Biochemist: A tyrosine juts from a helix of the target, the ribonuclease P protein component from Chloroflexota, just where an antibody Fv meets it.

The target sequence is: MRQPLTLTKKADYFSVYQRGKVWRGALIVVRTLPTGLGSTRYGLSVSKKVGNAVIRNRLKRLLREIMRLQVIKPGWDIVFIAQPEAAGADYHELKNSVARLLGQAQLLMNDDKTVNPRFD

The starting antibody is: VH: QVQLVQSGAEVKKPGASVKVSCKASGYTDTEYYIHWVRQAPGQGLEWMGRILVNLNIKKYAPRLQDRVTMTRDTSTSTVYMELSSLRSEDTAVYYCARAEVELPESFYWGQGTTVTVSS VL: DVVMTQSPLSLPVTLGQPASISCKSSQSLVDLLLGQKLNWFQQRPGQSPRRLIYEVSNRSSGVPDRFSGSGSGTDFTLKISRVEAEDVGVYYCMQSTHLPFTFGQGTRLEIK

In silico complex, binder last:
């Protein structure tokens, strides 16, 4: 099982925006793009609209810790976009949001994925 | 279908407070906002704030931040907006509106609550 | 705060003819990853508002396809391809890209 790599290039973020599918949460919005590569990459977008540098750095740390524990299907580029409400969220609320959105996108490979689809 | 039913009209004196309720039909574990929007007589619409109901996270319009409080009661599927230190310019129809986070095509308004502030 | 400016403020239209309403924002509504959160609402006489359009061009549930939205950045337009009697009312644009969320001043559509 593979842990996701980090998405670093601006052009790759733009491709996910232009062609990626969107999965909406109140704390986090996720965009997903199939790449057909052997690995999955993810990026975090925590803009100044969410808060000051202390708040933004805290959110990035929490999201990286959450993503370290996730087992993701290979072959995807994923961008996690923090919403303003994420500034007030704790670790468990963020973890539940990420797990729910990845589950809705059918990207989880883990043995204990949270199964709670709202559609279909 | 989601329906939002608001509490009845209120007449208040300056300096008082008003608390308007907004009750939703049906409970879900989906993420949704309740927005509060007001409309003074003959005027346009003013956004007052929103509450992310399932996590009790609030954002208020800065002009009203010191006077507005939004709360929820999940047992009754009801959200409240309280506006304190009322002034005559707070005379308006107050609307609640529900935005579904995961269903962006869905958006619902309450019937409105008239609040009149007169000396 | 982002100021939303509508024109015209009063729009008399002949039944069955098209109508167009402009909305301009004082700041760009573009978010690179989240898009543009420009909304259109209709308020019929004596009624609560109803959302017609979200994210510039998407119709809300139950909204007829004669309503369409377009635009980008700071300039946005609501179009009604064939005005019907039930379309009488006040139309508001609203941005929800920037806090606080702000409405335009409204455009009153009436049948002449």
């Amino acid at each position: 099982m593979r842990q996701p790599l980090t998405l670093t290039k601006k052009a790759d973020y733009f491709s996910v925006y232009q062609r990626g599918k969107v999965w909406r949460g109140a704390l986090i919005v996720v965009r997903t793009l199939p790449t057909g590569l052997g690995s999955t990459r993810y990026g975090l977008s925590v803009s100044k609209k969410v808060g000051n540098a202390v708040i933004r750095n805290r959110l990035k740390r929490l999201l990286r810790e959450i993503m370290r524990l996730q087992v993701i299907k290979p072959g995807w580029d994923i961008v996690f976009i923090a919403q303003p409400e994420a500034a007030g969220a704790d670790y468990h609320e963020l973890k539940n949001s990420v797990a729910r959105l990845l589950g809705q996108a059918q990207l989880l490979m883990n043995d204990d994925k949270t199964v709670n689809p709202r559609f279909d | 279908q989601v329906q939002l039913v608001q509490s009845g009209a209120e007449v208040k004196k300056p300096g008082a407070s008003v608390k308007v309720s907004c009750k939703a039909s049906g409970y879900t574990d989906t993420e949704y906002y309740i927005h509060w929007v007001r409309q003074a007589p003959g005027q346009g619409l003013e956004w007052m704030g929103r509450i992310l109901v399932n996590l009790n996270i609030k954002k208020y319009a800065p002009r009203l931040q010191d006077r507005v409080t939004m709360t929820r009661d999940t047992s009754t599927s009801t959200v409240y907006m309280e506006l304190s230190s009322l002034r005559s310019e707070d005379t308006a129809v107050y609307y609640c509106a529900r935005a579904e986070v995961e269903l962006p095509e869905s958006f619902y308004w309450g019937q409105g609550t008239t609040v009149t502030v007169s000396s | 705060d982002v100021v939303m400016t509508q024109s015209p403020l009063s729009l008399p239209v002949t039944l069955g003819q098209p109508a167009s309403i402009s909305c301009k924002s004082s700041q760009s509504l573009v978010d690179l990853l989240l898009g543009q959160k420009l909304n259109w609402f209709q308020q019929r006489p004596g009624q609560s508002p109803r959302r017609l359009i979200y994210e510039v061009s998407n119709r809300s549930s139950g909204v007829p396809d004669r309503f369409s939205g377009s635009g980008s950045g700071t300039d946005f337009t609501l179009k009604i391809s064939r005005v019907e009697a039930e379309d009488v009312g006040v139309y508001y644009c609203m941005q929800s890209t920037h806090l606080p969320f702000t409405f335009g001043q409204g455009t009153r559509l009436e049948i002449k």

How do they fit together?

Structural biologist: Every structure and every verdict on binding here is computed, not measured. Numbering runs sequentially along each chain, and I mark antibody residues as heavy or light. That tyrosine, target Tyr17, forms a hydrophobic patch with Val29 and Ile81 under CDR-L1. The heavy chain covers target Ala26 and Glu85.

Biochemist: Heavy Glu31 in CDR-H1 hydrogen-bonds to the target Ala26 backbone. In CDR-H2, heavy Leu55 touches target Leu27 and Glu93, and heavy Ile57 touches Glu85. Are heavy E31N, L55I and I57E together bad news for binding?

Structural biologist: Yes, very bad news in the prediction. No reliable pose emerges, so I can only suspect that the new glutamate repels target Glu85.

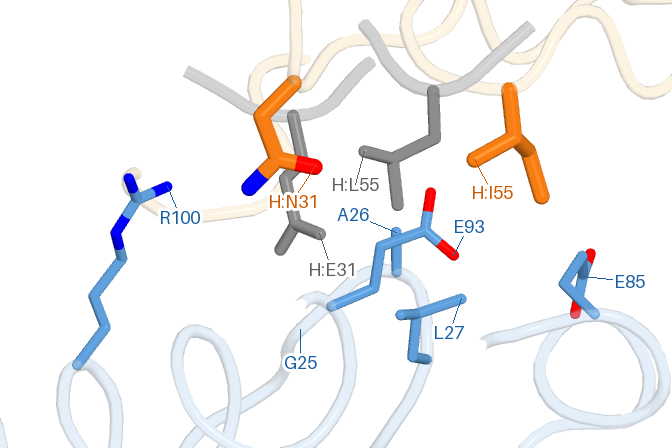
Heavy E31N and L55I near target Ala26, Leu27 and Glu93, with old side chains gray, new ones orange and target residues blue. Dashes in these pictures mark polar contacts in a single prediction; only those that persist from model to model count as bonds in the text.

Biochemist: Light Leu33 in CDR-L1 lies against target Tyr17 and Ile81, with a backbone hydrogen bond to Arg31. Does the light L33V mutant hold on more tightly?

Structural biologist: Seemingly not; its predicted grip stays similar. Valine loses the hydrogen bond but still reaches both hydrophobic partners, which may be enough.

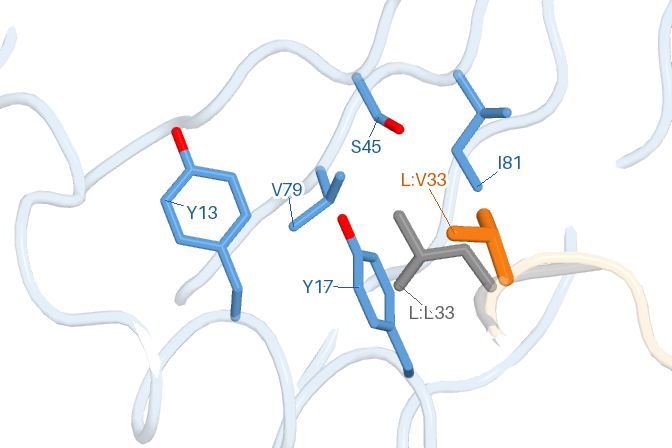
Light L33V beside target Tyr17 and Ile81.

Biochemist: Would light L33W, replacing that same leucine, make a stronger or weaker candidate?

Structural biologist: Stronger, by the prediction, and it becomes the current lead. Tryptophan keeps the leucine's contacts and also presses against target Tyr13, Val16, Arg31, Ser45 and Val79. Its broad ring probably fills the patch better, although light Leu32 leaves target Phe14.

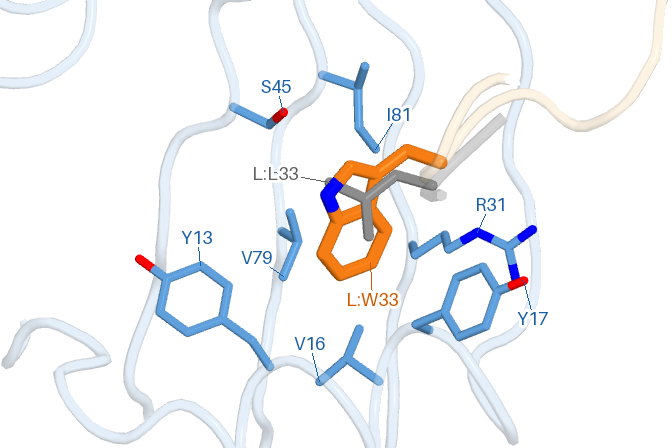
Light L33W among target Tyr13, Tyr17, Val79 and Ile81.

Biochemist: In this lead, heavy Glu31 meets target Ala26 and pairs with Arg100, heavy Leu55 touches Leu27 and Glu93, and light Leu34 covers Val29 and Ile81. Predict the effect of heavy E31K and L55F with light L34E on complex formation.

Structural biologist: It is predicted to be strongly disfavoured. The lysine and phenylalanine reach target Asp120, but the Arg100 salt bridge goes, and light Glu34 trades hydrophobic packing for a hydrogen bond to target Gln83. Either charge change could be responsible.

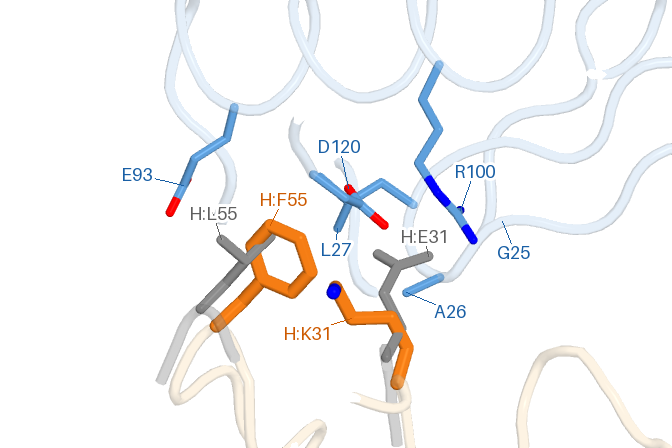
Heavy L55F and E31K near target Ala26, Leu27, Arg100 and Asp120.

Biochemist: Light Trp33 spans the target's Tyr17 patch, with light Leu34 alongside on Val29 and Ile81. Is light W33L plus L34T an upgrade?

Structural biologist: No, a predicted downgrade. Leucine reaches only target Tyr17, Ser45 and Ile81, and threonine merely grazes Gln83. Thinner hydrophobic cover is the likely cause.

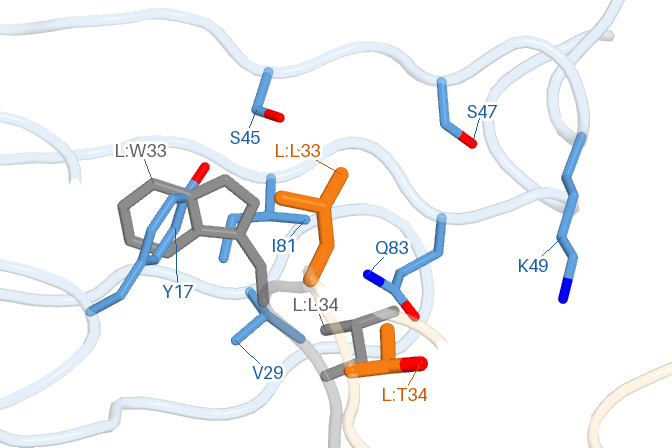
Light W33L and L34T with target Tyr17, Val29, Ile81 and Gln83.

Biochemist: Heavy Val101 in CDR-H3 rests on target Gly25 and Ala26, and light Glu55 in CDR-L2 forms a salt bridge with Arg24. Is heavy V101I with light E55W bad news?

Structural biologist: Yes, binding is predicted to suffer. Both new side chains touch target Arg24, but the salt bridge disappears and heavy Pro104 loses that arginine too. Bulk may be a poor substitute for a complementary charge.

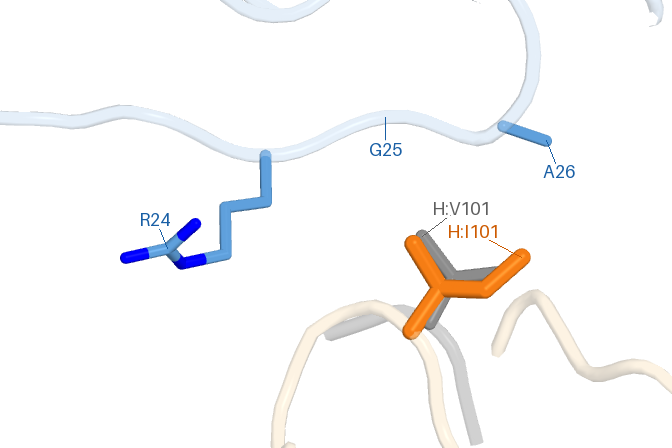
Heavy V101I beside target Arg24, Gly25 and Ala26.

Biochemist: Light Gly35 in CDR-L1 has no lasting contact with the target. Does light G35P tighten the hold?

Structural biologist: Seemingly not; the modelled grip stays similar. Proline just brushes target Arg24, and some packing elsewhere slips. The loop appears to tolerate the stiffer residue.

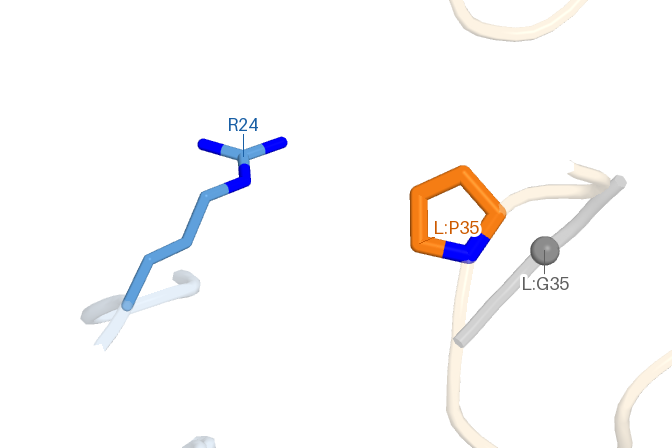
Light G35P near target Arg24.

Biochemist: Heavy Tyr33 in CDR-H1 hydrogen-bonds to target Glu85 and the Ala26 backbone. Heavy Ile57 touches Glu85, and heavy Val101 touches Gly25 and Ala26. Would heavy Y33N, I57H and V101Y make a stronger or weaker candidate?

Structural biologist: Weaker, the prediction suggests. The histidine hydrogen-bonds to target Glu93 and the new tyrosine to Glu85, which the asparagine hardly reaches. Heavy positions 33, 52 and 57 all give up packing around Glu85, and heavy Glu31 loses its salt bridge. Together those losses may outweigh the gains.

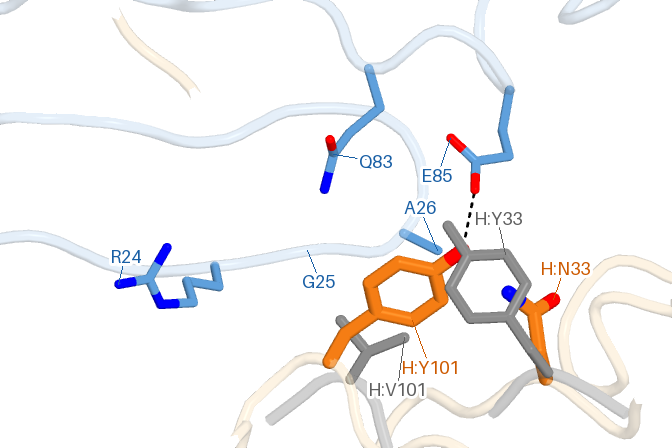
Heavy V101Y and Y33N with target Gly25, Ala26 and Glu85.

Biochemist: Predict the outcome of heavy V101P alone, at that valine on target Gly25 and Ala26.

Structural biologist: It is predicted to leave complex formation about the same. Proline makes the same contacts, so a compact nonpolar residue seems sufficient against this loop.

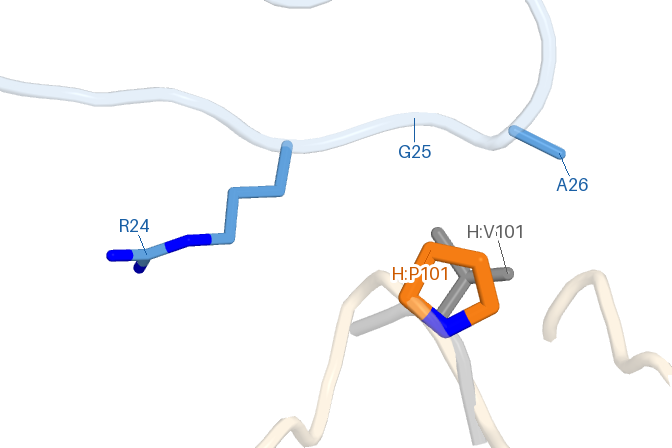
Heavy V101P against target Gly25 and Ala26.

Biochemist: Take heavy Glu31 at target Ala26 and Arg100, heavy Val101 on the same loop as Ala26, and light Trp33 in the Tyr17 patch. Is heavy E31T and V101F with light W33F an upgrade?

Structural biologist: No, a steep predicted downgrade. The antibody cannot be placed with confidence, so there are no contacts to tell us which substitution matters.

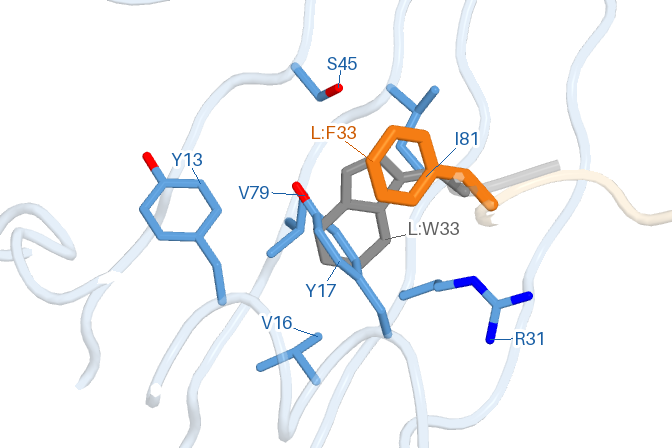
Light W33F with target Tyr13, Tyr17 and Ile81.

Biochemist: Heavy Glu31 still pairs with target Arg100, light Leu34 covers Val29 and Ile81, and light Leu99 in CDR-L3 touches Pro84. Is heavy E31R with light L34I and L99Y bad news?

Structural biologist: Yes, predicted binding is far worse, again without a trustworthy pose. An arginine facing target Arg100 could be repelled, but the other substitutions may contribute.

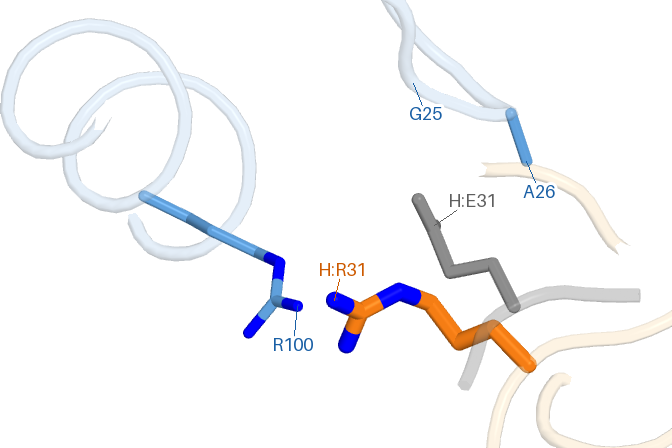
Heavy E31R near target Ala26 and Arg100.

Biochemist: Heavy Tyr33 bonds to target Ala26 and Glu85, while heavy Leu55 lies on Leu27 and Glu93. Does the mutant with heavy Y33K and L55K hold on more tightly?

Structural biologist: Seemingly not; its predicted grip loosens. Heavy Lys33 forms a salt bridge with target Glu85 and heavy Lys55 keeps Leu27, but heavy Glu31 loses its bonds to Ala26 and Arg100. The new pairing may come at its neighbour's expense.

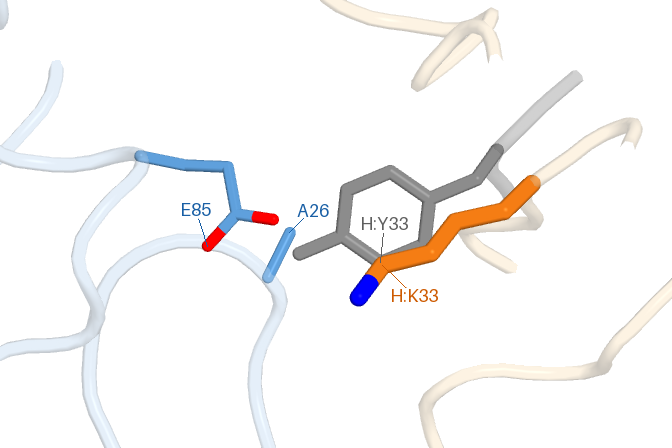
Heavy Y33K beside target Ala26 and Glu85.

Biochemist: Light Asp31 pairs with target Lys49, light Leu32 touches Tyr17, and light Trp33 fills the patch around it. Would light D31E, L32F and W33L make a stronger or weaker candidate?

Structural biologist: Stronger, as modelled, and the current lead now carries all three. Light Glu31 keeps the salt bridge and also lies along target Lys49, light Phe32 reaches Lys10, and light Leu33 touches Tyr13, Tyr17 and Ile81. Since leucine trails tryptophan in the starting background, the gain probably involves the longer acid, the new ring or both.

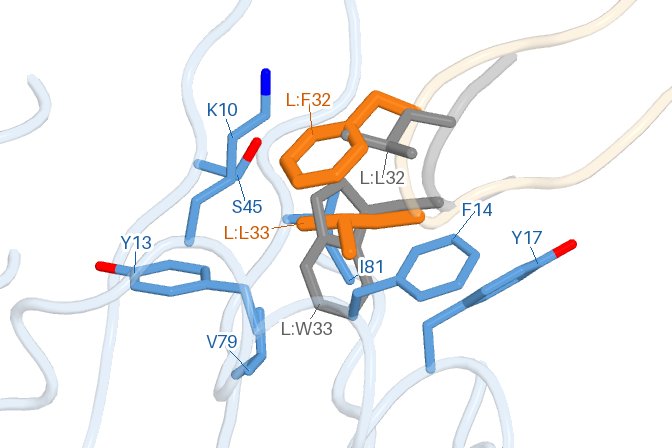
Light W33L and L32F with target Lys10, Tyr13, Tyr17 and Ile81.

Biochemist: With light Leu33 now on target Tyr13, Tyr17 and Ile81, predict the outcome of light L33F.

Structural biologist: Complex formation is predicted to be disfavoured. The ring adds target Ser45 and Val79, but light Phe32 loses Lys10. Size alone cannot explain it, given the tryptophan result; perhaps adjacent rings compete for room.

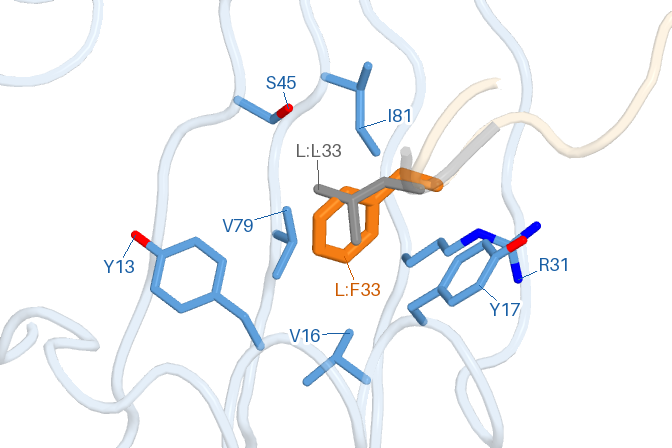
Light L33F among target Tyr13, Tyr17, Ser45 and Val79.

Biochemist: Salt bridges join heavy Glu31 to target Arg100, heavy Arg50 in CDR-H2 to Glu85, and light Glu31 to Lys49. Is heavy E31Y and R50K with light E31Y an upgrade?

Structural biologist: No, more of a sidegrade in the prediction. Heavy Lys50 keeps its bridge, while the other two go. Heavy Tyr31 rests on target Ala26, light Tyr31 lies along Lys49 and hydrogen-bonds to Ser47, and light His98 bonds to Lys49. These contacts may offset the lost charges.

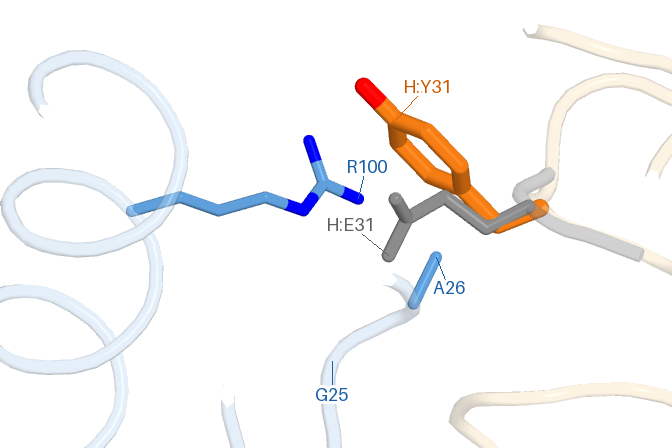
Heavy E31Y near target Ala26 and Arg100.

Biochemist: In the current lead, heavy Tyr33 leans on and hydrogen-bonds to target Glu85, and light Gly35 only skims Tyr17. Is heavy Y33N with light G35P bad news?

Structural biologist: No, it is predicted to be good news, and this becomes the current lead. The asparagine has no stable contact, but proline settles on target Val22. Light Glu31 gains a backbone hydrogen bond to target Tyr17, and light Phe32 moves from Lys10 onto that tyrosine. CDR-L1 may be better seated, though proline alone makes little difference in the earlier lead, so neither substitution can take sole credit.

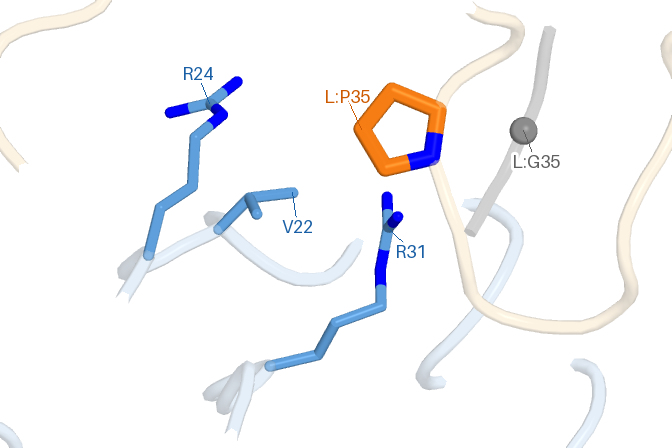
Light G35P near target Val22, Arg24 and Arg31, with the old binder laid onto the new pose.

Biochemist: Which design ranks highest overall?

Structural biologist: This one, with heavy Y33N and light D31E, L32F and G35P. It is predicted to bind far better than the start, and its interface is confidently modelled.

Its sequence is: VH: QVQLVQSGAEVKKPGASVKVSCKASGYTDTEYNIHWVRQAPGQGLEWMGRILVNLNIKKYAPRLQDRVTMTRDTSTSTVYMELSSLRSEDTAVYYCARAEVELPESFYWGQGTTVTVSS VL: DVVMTQSPLSLPVTLGQPASISCKSSQSLVEFLLPQKLNWFQQRPGQSPRRLIYEVSNRSSGVPDRFSGSGSGTDFTLKISRVEAEDVGVYYCMQSTHLPFTFGQGTRLEIK

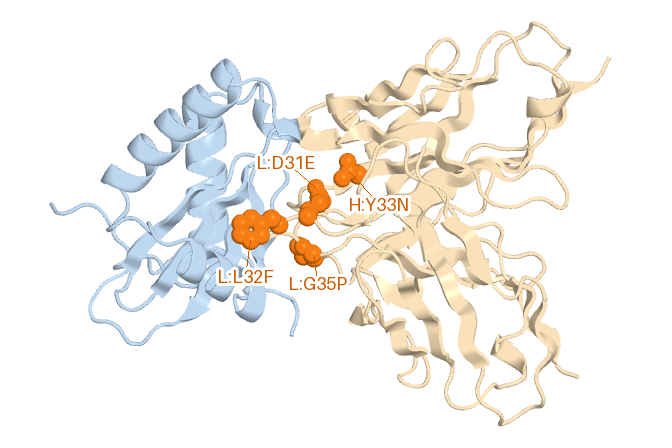
The whole final complex, with the target pale blue, the binder pale orange and side chains that differ from the start as orange spheres.

Biochemist: What does this target want from a binder?

Structural biologist: The predictions favour a hydrophobic CDR-L1: light Phe32 against target Tyr13, Phe14 and Tyr17, light Leu33 on Tyr17, Val79 and Ile81, light Leu34 on Val29 and Ile81, and light Pro35 on Val22. These are best chosen together, since at light 33 tryptophan helps beside light Leu32, while phenylalanine hurts beside light Phe32.

Around that patch they favour complementary charges: light Glu31 for target Lys49, light Glu55 for Arg24, heavy Glu102 for Arg100, and a basic residue at heavy 50 for Glu85. Valine or proline at heavy 101 suits target Gly25 and Ala26, and aliphatic residues at heavy 52, 55 and 57 cover Ala26, Leu27 and Glu85. Heavy 33 need not touch the target, and tyrosine is tolerated at position 31 of both chains in one combination.

They argue against a polar residue at light 34, a positive charge at heavy 31, and removing the acid at light 55, though each of those warnings rests on mutants carrying more than one substitution.